Interviewer: The target is a SnoaL-like domain-containing protein: MTDPVSRKKIEVFFATYENQFNSALKGKADFGRIAELYAGAFIAADPAGVMTGENNEEFQVNMAKGYEYYRSIGTVRMECEGVEITELGDVHAVAHVMWNAVCIKDGEEVSIPFENHYLMHLKDEGPVVFGWVAGDEAALLKENGII

The starting minibinder is: MALLPFFGLVFIYLPNRPELKKFLDAHKKGKKFKVPFDFSDDQIELLEHYDAFFDKLDEEEEKKQ

Predicted starting complex, target first:
Amino acid sequence: MTDPVSRKKIEVFFATYENQFNSALKGKADFGRIAELYAGAFIAADPAGVMTGENNEEFQVNMAKGYEYYRSIGTVRMECEGVEITELGDVHAVAHVMWNAVCIKDGEEVSIPFENHYLMHLKDEGPVVFGWVAGDEAALLKENGII
Amino acid sequence: MALLPFFGLVFIYLPNRPELKKFLDAHKKGKKFKVPFDFSDDQIELLEHYDAFFDKLDEEEEKKQ
Repeated sequence: MTDPVSRKKIEVFFATYENQFNSALKGKADFGRIAELYAGAFIAADPAGVMTGENNEEFQVNMAKGYEYYRSIGTVRMECEGVEITELGDVHAVAHVMWNAVCIKDGEEVSIPFENHYLMHLKDEGPVVFGWVAGDEAALLKENGII
Repeated sequence: MALLPFFGLVFIYLPNRPELKKFLDAHKKGKKFKVPFDFSDDQIELLEHYDAFFDKLDEEEEKKQ
């Protein structure tokens, strides 16, 4: 059972994450502030494999380019639908986050739900993400006619 | 499609772009080029979308200079 204080901190974290993502989609990003959501180093995985990364200027440049792409395929907002938490000792957790992406396709809104899993470090100054596992983005885009 | 983390396949693509461009070129020619990733056919299709988009973006940046 996740204690109420830790659960609240993680919920607030993902509300911030949601807000920062949506600001970035509108071209109003502060990538320095977005980078503060992440640890100094992290692991990212999806069905193709695993990568490591560092929280540096290249990371921020790549974030900006990623948002350029997501705007180009019609993404207008991202909604956090819920968070489930699995504790890993006293200062770590996995946040299972249910997202809903909203894209415009042929003049209509398309809602694309998906789940990502975030490795969280509950630091005294606030949570940070030090890793994540994503699902099959390519399959989702194809299933929804985006690609 | 917005990926959350927005660092799904595009996160693999951008840091590895030169190698993945060679991989995609080989794939188009029906040839193999080894990479440390196990891409599905759907993922290769998405990588081709990235390749086209970012090449176009680079061309636009070059014209501004």

Designer: All structures and binding changes here are computed predictions, not observations.

Interviewer: What is the verdict on the binder edits Ile12Arg/Asp42Tyr/Phe54Trp?

Designer: In the starting design, our reference, Ile12 touches target Met51, Asp42 forms a salt bridge with target Lys142, and Phe54 rests on target Lys65 and Tyr69. Detrimental, by prediction. The binder shifts, Tyr42 trades the salt bridge for packing, and Trp54 leaves target Tyr69. The larger side chains may fit poorly.

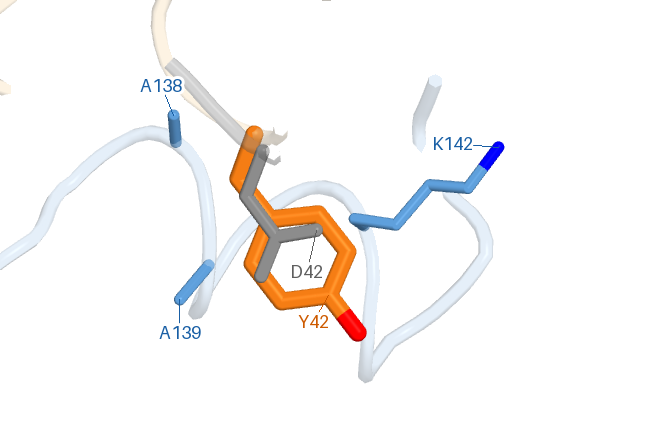
Asp42Tyr, with the old side chain gray, the new one orange, and target Ala138, Ala139 and Lys142 blue. The close-ups each come from a single predicted structure, whose polar contacts are dashed; the description keeps to bonds found in a majority of the models.

Interviewer: Does Phe6Val/Leu14Thr/Phe53Gln tend to improve or spoil binding?

Designer: Phe6 meets target Met63 and Tyr67, Leu14 target Asn62 and Lys65, and Phe53 target Tyr69. The mutant is predicted to spoil binding. Val6 moves to target Phe114 and Thr14 loses steady contact. Reduced packing probably outweighs Gln53's new hydrogen bonds to target Ser72.

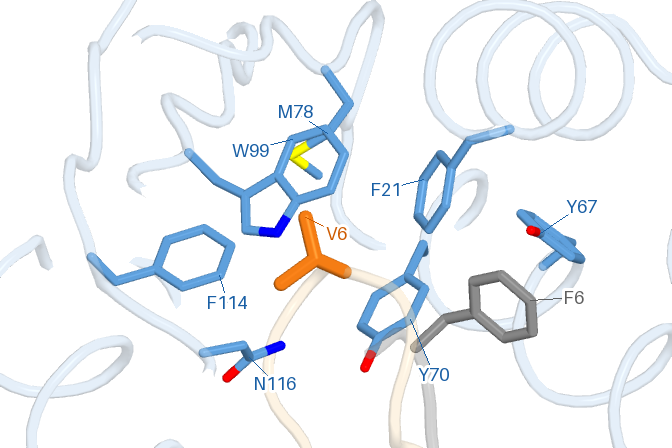
Phe6Val among target Phe21, Tyr67, Tyr70 and Phe114.

Interviewer: What happens to binding with Met1Phe/Ile12Arg/Asp42Tyr?

Designer: Met1 touches target Cys103, Ile112 and Leu141, while Ile12 and Asp42 meet target Met51 and Lys142. Predicted binding drops sharply. Phe1 reaches a pocket around target Tyr70 and Phe114, but the binder shifts. Arg12 and Tyr42 now appear together in two weaker mutants, making them suspects.

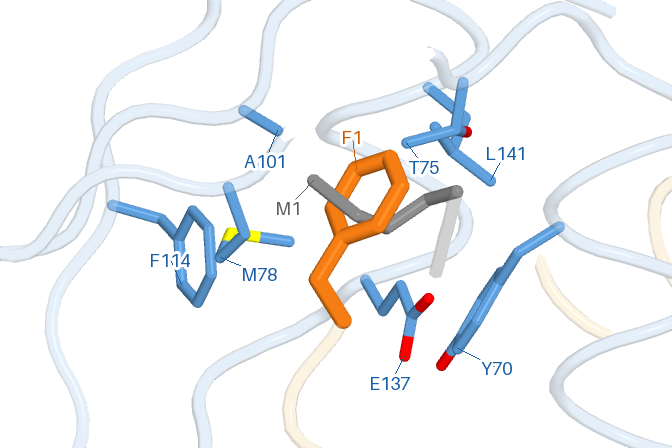
Met1Phe near target Tyr70, Met78 and Phe114, the old binder overlaid on the new pose.

Interviewer: Explain briefly how Met1Tyr/Phe6Ser/Phe37Leu changes binding.

Designer: Met1 lies against target Leu141, Phe6 against target Met63 and Tyr67, and Phe37 grazes target Ala48. Modelled binding stays about as it is. Tyr1 enters the pocket and hydrogen-bonds to target Thr75, while Leu37 settles on target Ala48 and Met51. These gains may offset losing the Phe6 ring.

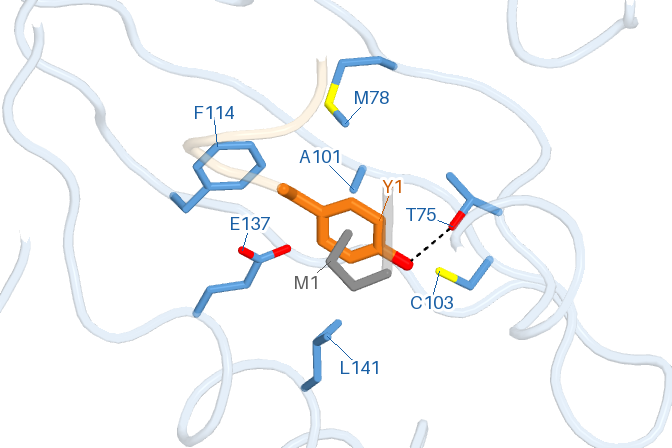
Met1Tyr near target Thr75, Met78 and Phe114, the old binder overlaid on the new pose.

Interviewer: I need a binder at least as good as the reference. Does Phe7Ser/Phe53Leu/Phe54Ile clear that bar?

Designer: Phe7 nestles among target Tyr38, Phe59 and Trp132, and the other two rings touch target Tyr69. No, it is predicted to fall short. Ser7 hydrogen-bonds to target Glu137, Leu53 keeps its partners, and Ile54 loses target Tyr69. The polar bonds seemingly cannot repay the lost aromatic packing.

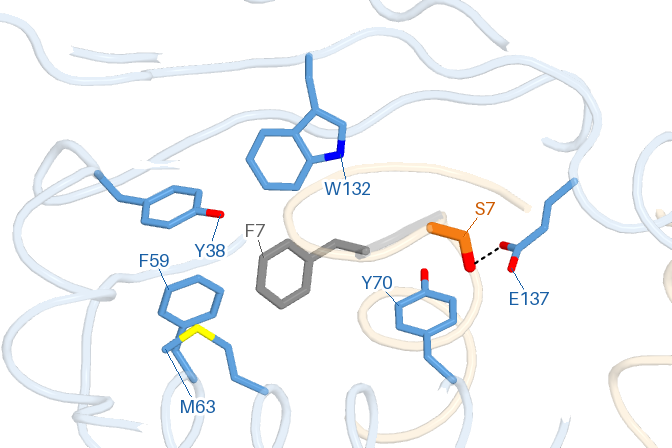
Phe7Ser with target Tyr38, Phe59, Trp132 and Glu137.

Interviewer: Does Leu4Lys/Gly8Tyr/Ile12Pro make a weaker binder?

Designer: Leu4 contacts target Tyr17, Trp99 and Phe114, Gly8 brushes target Tyr70 and Glu137, and Ile12 meets target Met51. Yes, weaker in the model. Neither Lys4 nor Tyr8 finds a steady partner. Charge may suit those aromatic surroundings poorly, and Pro12 could distort the binder's first helix.

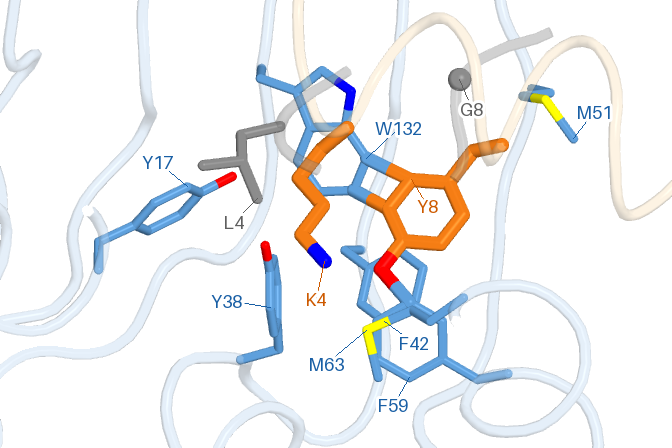
Leu4Lys/Gly8Tyr with target Tyr17, Tyr38 and Trp132, the old binder overlaid on the new pose.

Interviewer: Verdict on Met1Leu/Phe37Ile/Phe39Asn?

Designer: All sit in loops, Met1 against target Leu141, Phe37 near target Ala48 and Phe39 resting on it. The mutant is predicted to be strongly detrimental. Its placement on the target is too uncertain for contacts to explain why.

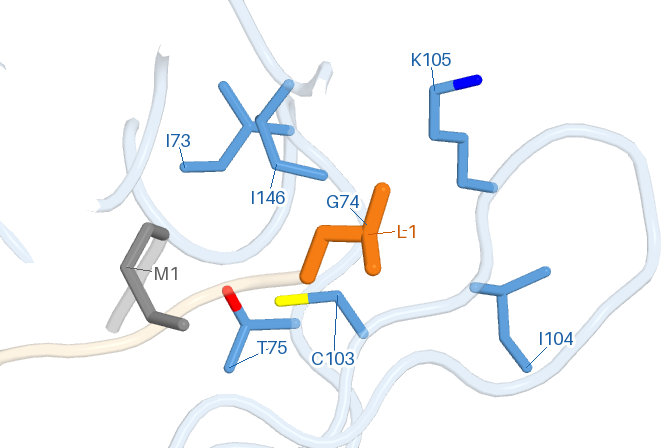
Met1Leu near target Ile73, Thr75 and Cys103, the mutant overlaid on the earlier pose.

Interviewer: Does Leu3Arg/Leu9Phe/Leu46Phe improve or spoil binding?

Designer: Leu3 skims target Phe114, Leu9's backbone hydrogen-bonds to target Glu137, and Leu46 covers target Ala138, Leu141 and Ile147. The mutant is expected to spoil it. Arg3 reaches target Leu140 and Phe9 spreads around target Val50, losing that hydrogen bond as the binder shifts. Added bulk may displace useful contacts.

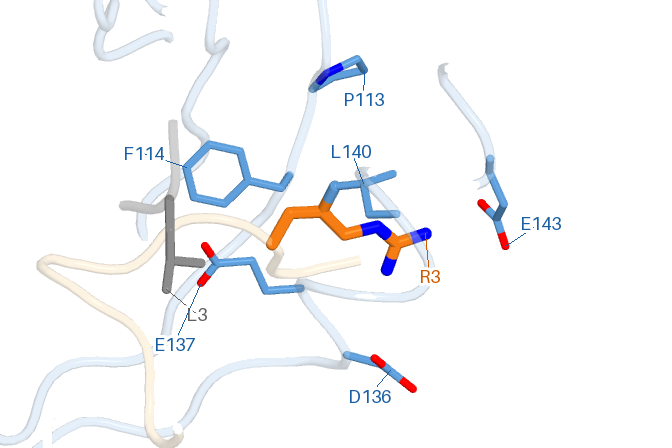
Leu3Arg near target Phe114 and Leu140, the old binder overlaid on the new pose.

Interviewer: What happens with Ala2Met/Leu4Asn/Tyr50Arg?

Designer: Ala2's backbone bonds to target Thr75, Leu4 sits among target aromatics, and Tyr50 touches target Tyr69 and hydrogen-bonds to target Glu137. Predicted binding roughly stays put. Met2 and Arg50 keep some packing but lose those bonds, and Asn4 makes only glancing contact. The contacts do not explain this tolerance.

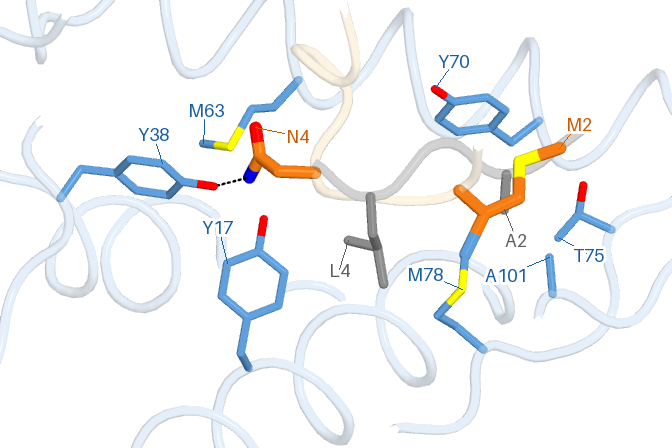
Ala2Met/Leu4Asn with target Tyr17, Met63, Tyr70 and Thr75.

Interviewer: How does Leu3Gly/Phe11Tyr/Tyr50Leu change binding?

Designer: Leu3 grazes target Phe21, Phe11 lies on target Phe42, Met51 and Phe59, and Tyr50 meets target Tyr69 and Glu137. It boosts predicted binding, and this mutant becomes the reference. Tyr11 moves to target Met63 and Gly66, Val10 also gains that glycine, and Leu50 keeps target Tyr69. Better seating on this target helix may help, though no edit is isolated.

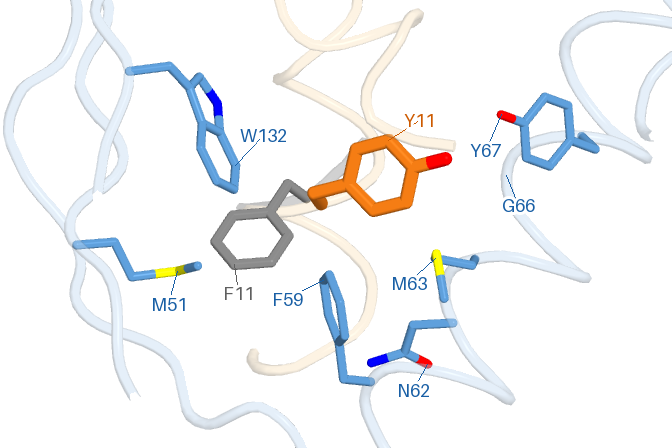
Phe11Tyr with target Met51, Phe59, Met63 and Gly66.

Interviewer: Does Leu4Tyr/Leu9Val/Tyr11Asn at least match that reference?

Designer: Leu4 now touches target Phe21, Leu9 bonds to target Glu137, and Tyr11 covers target Met63 and Gly66. No, it falls short in the model. Tyr4 adds target Tyr70 and Val9 keeps the backbone bond, but Asn11 leaves the target helix, plausibly the main cost.

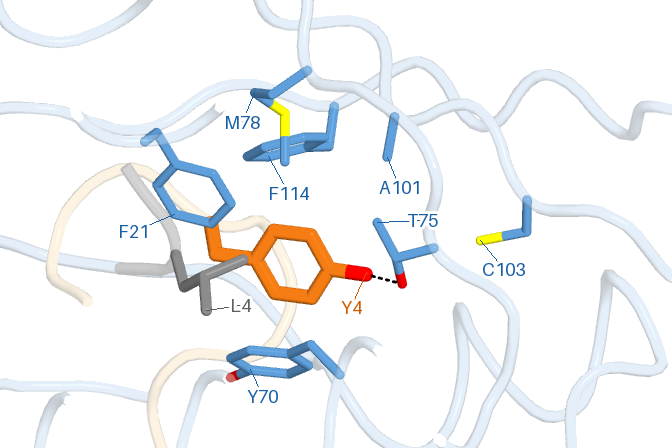
Leu4Tyr near target Phe21, Tyr70 and Phe114.

Interviewer: Does Leu4Pro/Pro5Gly/Ile12Leu weaken the binder?

Designer: Leu4 meets target Phe21, Pro5 has no steady partner, and Ile12 touches target Met51. It is predicted to be stronger, in fact, and becomes the reference. Pro4 lies on target Met63 and Tyr67, Gly5's backbone bonds to target Asn116, and Leu12 keeps target Met51. Phe6 gains target Tyr70 and Ala101, so the proline-glycine pair may reshape the loop favorably.

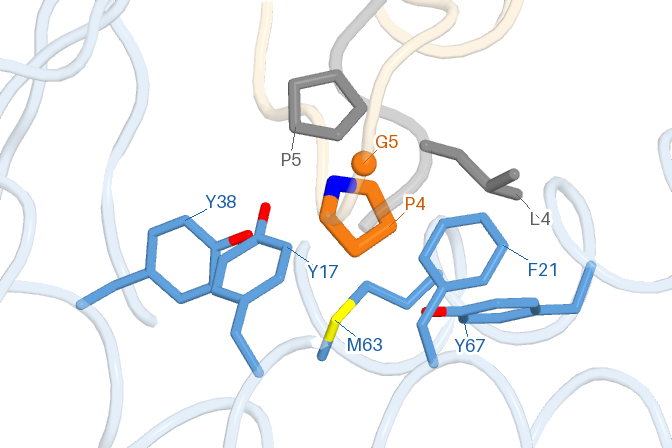
Leu4Pro/Pro5Gly with target Phe21, Met63 and Tyr67, the old binder overlaid on the new pose.

Interviewer: Verdict on Gly5Asn/Pro15Trp/Gln43Tyr?

Designer: Gly5 bonds to target Asn116, Pro15 brushes target Met51, and Gln43 bonds to target Asp46. Strongly detrimental, by prediction. Both hydrogen bonds survive and Trp15 settles on target Met51, but the binder shifts and Phe6 loses target Tyr70. The loop may need glycine's flexibility.

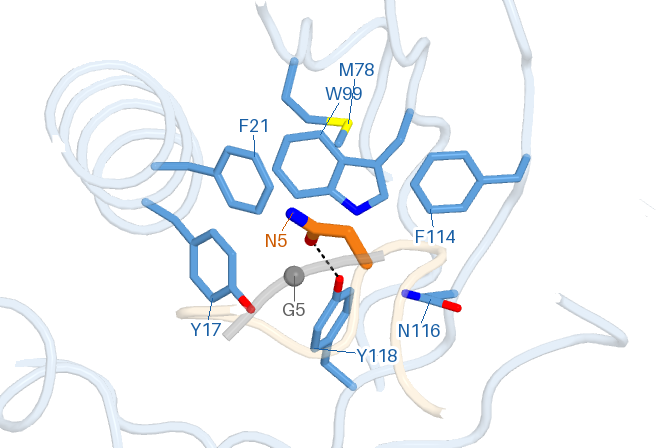
Gly5Asn with target Phe21, Phe114 and Asn116.

Interviewer: Does Asp38Gly/Asp42Glu/Leu46Met improve or spoil binding?

Designer: Asp38 pairs backbones with target Ala48, Asp42 bridges to target Lys142, and Leu46 covers target Tyr69 and Leu141. The prediction suggests neither. Gly38 and Met46 preserve their contacts. Glu42 loses the bridge and nears the like-charged target Asp136, so that bridge seems dispensable.

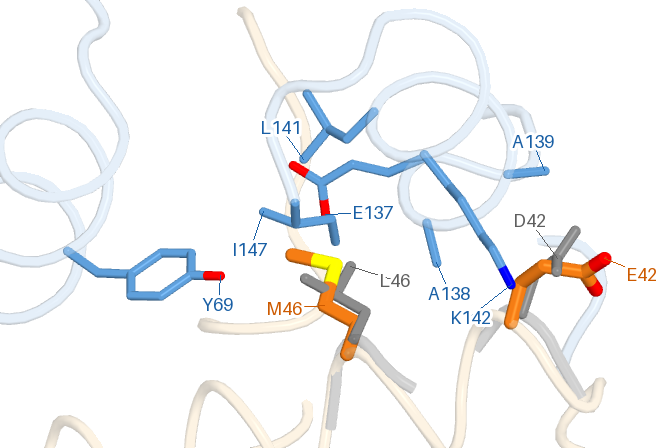
Leu46Met/Asp42Glu with target Tyr69, Ala138, Leu141 and Lys142.

Interviewer: What happens with Gly3Phe/Gly5Met/Leu57Lys?

Designer: Gly3 skims target Tyr17 and Trp132, Gly5 bonds to target Asn116, and Leu57 grazes target Glu68. Computed binding falls steeply. Phe3 finds little packing and Met5 loses the backbone bond, although Lys57 gains a salt bridge to target Glu68. Large side chains probably crowd the loop.

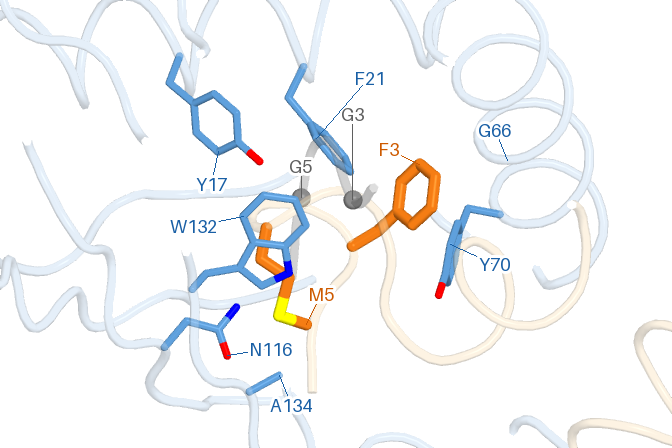
Gly3Phe/Gly5Met with target Phe21, Asn116 and Trp132, the old binder overlaid on the new pose.

Interviewer: How does Gly3Ala/Leu14Met/His49Arg change binding?

Designer: Gly3 lies near target Tyr17, Leu14 on target Asn62 and Lys65, and His49 hydrogen-bonds to target Tyr69. It greatly erodes predicted binding. Ala3's backbone bonds to target Tyr17 and Met14 keeps its partners, but Arg49 loses target Tyr69 and Ala2 loses target Trp132. Either loss could matter.

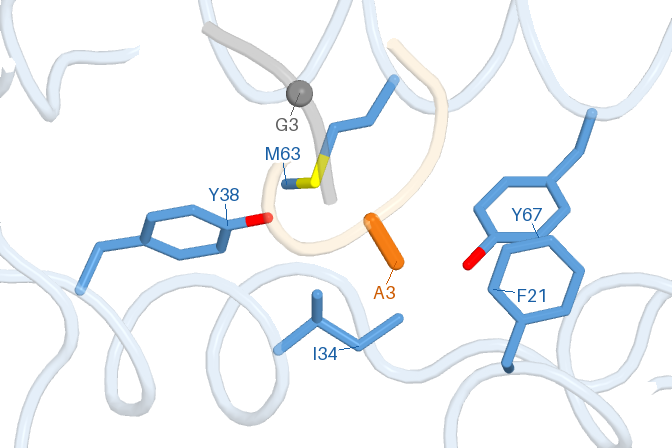
Gly3Ala with target Phe21, Tyr38 and Met63, the old binder overlaid on the new pose.

Interviewer: Is Ala2Gly/Pro15Ala/Asp38Lys at least as good as the reference?

Designer: Ala2 touches target Trp132, Pro15 brushes target Met51, and Asp38 pairs with target Ala48. Yes, it about matches it in the model. Gly2 loses contact, but Pro4 picks up target Trp132, perhaps compensating. Ala15 rests on target Met51, and Lys38 keeps the backbone bond.

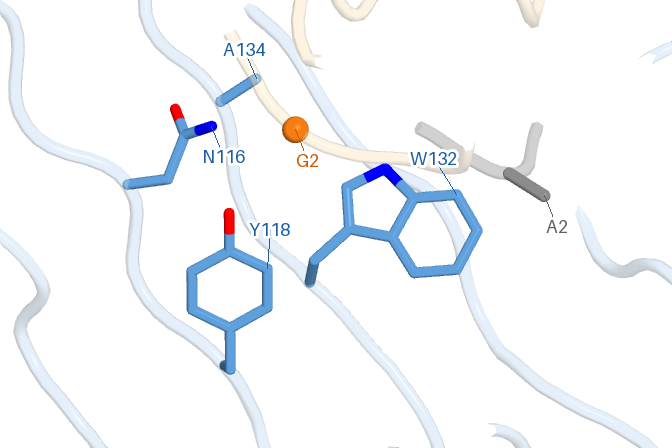
Ala2Gly near target Tyr118 and Trp132, the old binder overlaid on the new pose.

Interviewer: Which design is best overall?

Designer: The one carrying Leu3Gly/Phe11Tyr/Tyr50Leu and Leu4Pro/Pro5Gly/Ile12Leu, predicted to bind far better than the start: MAGPGFFGLVYLYLPNRPELKKFLDAHKKGKKFKVPFDFSDDQIELLEHLDAFFDKLDEEEEKKQ

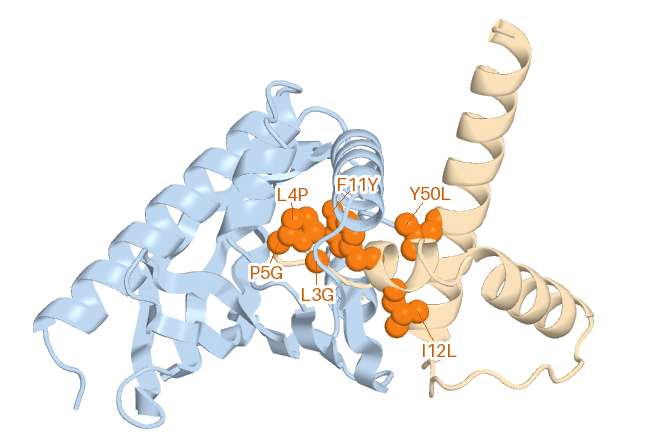
The final complex, target pale blue and binder pale orange, with changed side chains as orange spheres.

Interviewer: What does this target want from a binder?

Designer: The predictions favor a Gly3-Pro4-Gly5 loop that sets aromatic Phe6 among target Tyr70, Met78, Ala101 and Phe114, with nearby backbone bonds to target Asn116 and Glu137. They favor Tyr11 and hydrophobic Val10 and Leu14 along the target helix from Asn62 to Tyr70, and Leu12 on target Met51. From the binder's third helix, Leu46, His49, Leu50, Phe53 and Phe54 surround target Tyr69. Binder position 38 binds through its backbone and tolerates varied side chains.

They disfavor enlarging the binder's glycines 3, 5 and 8, putting arginine or proline at 12, and replacing the rings at 7 and 11 with small polar groups. Because the edits come in groups, each single-position preference remains an inference.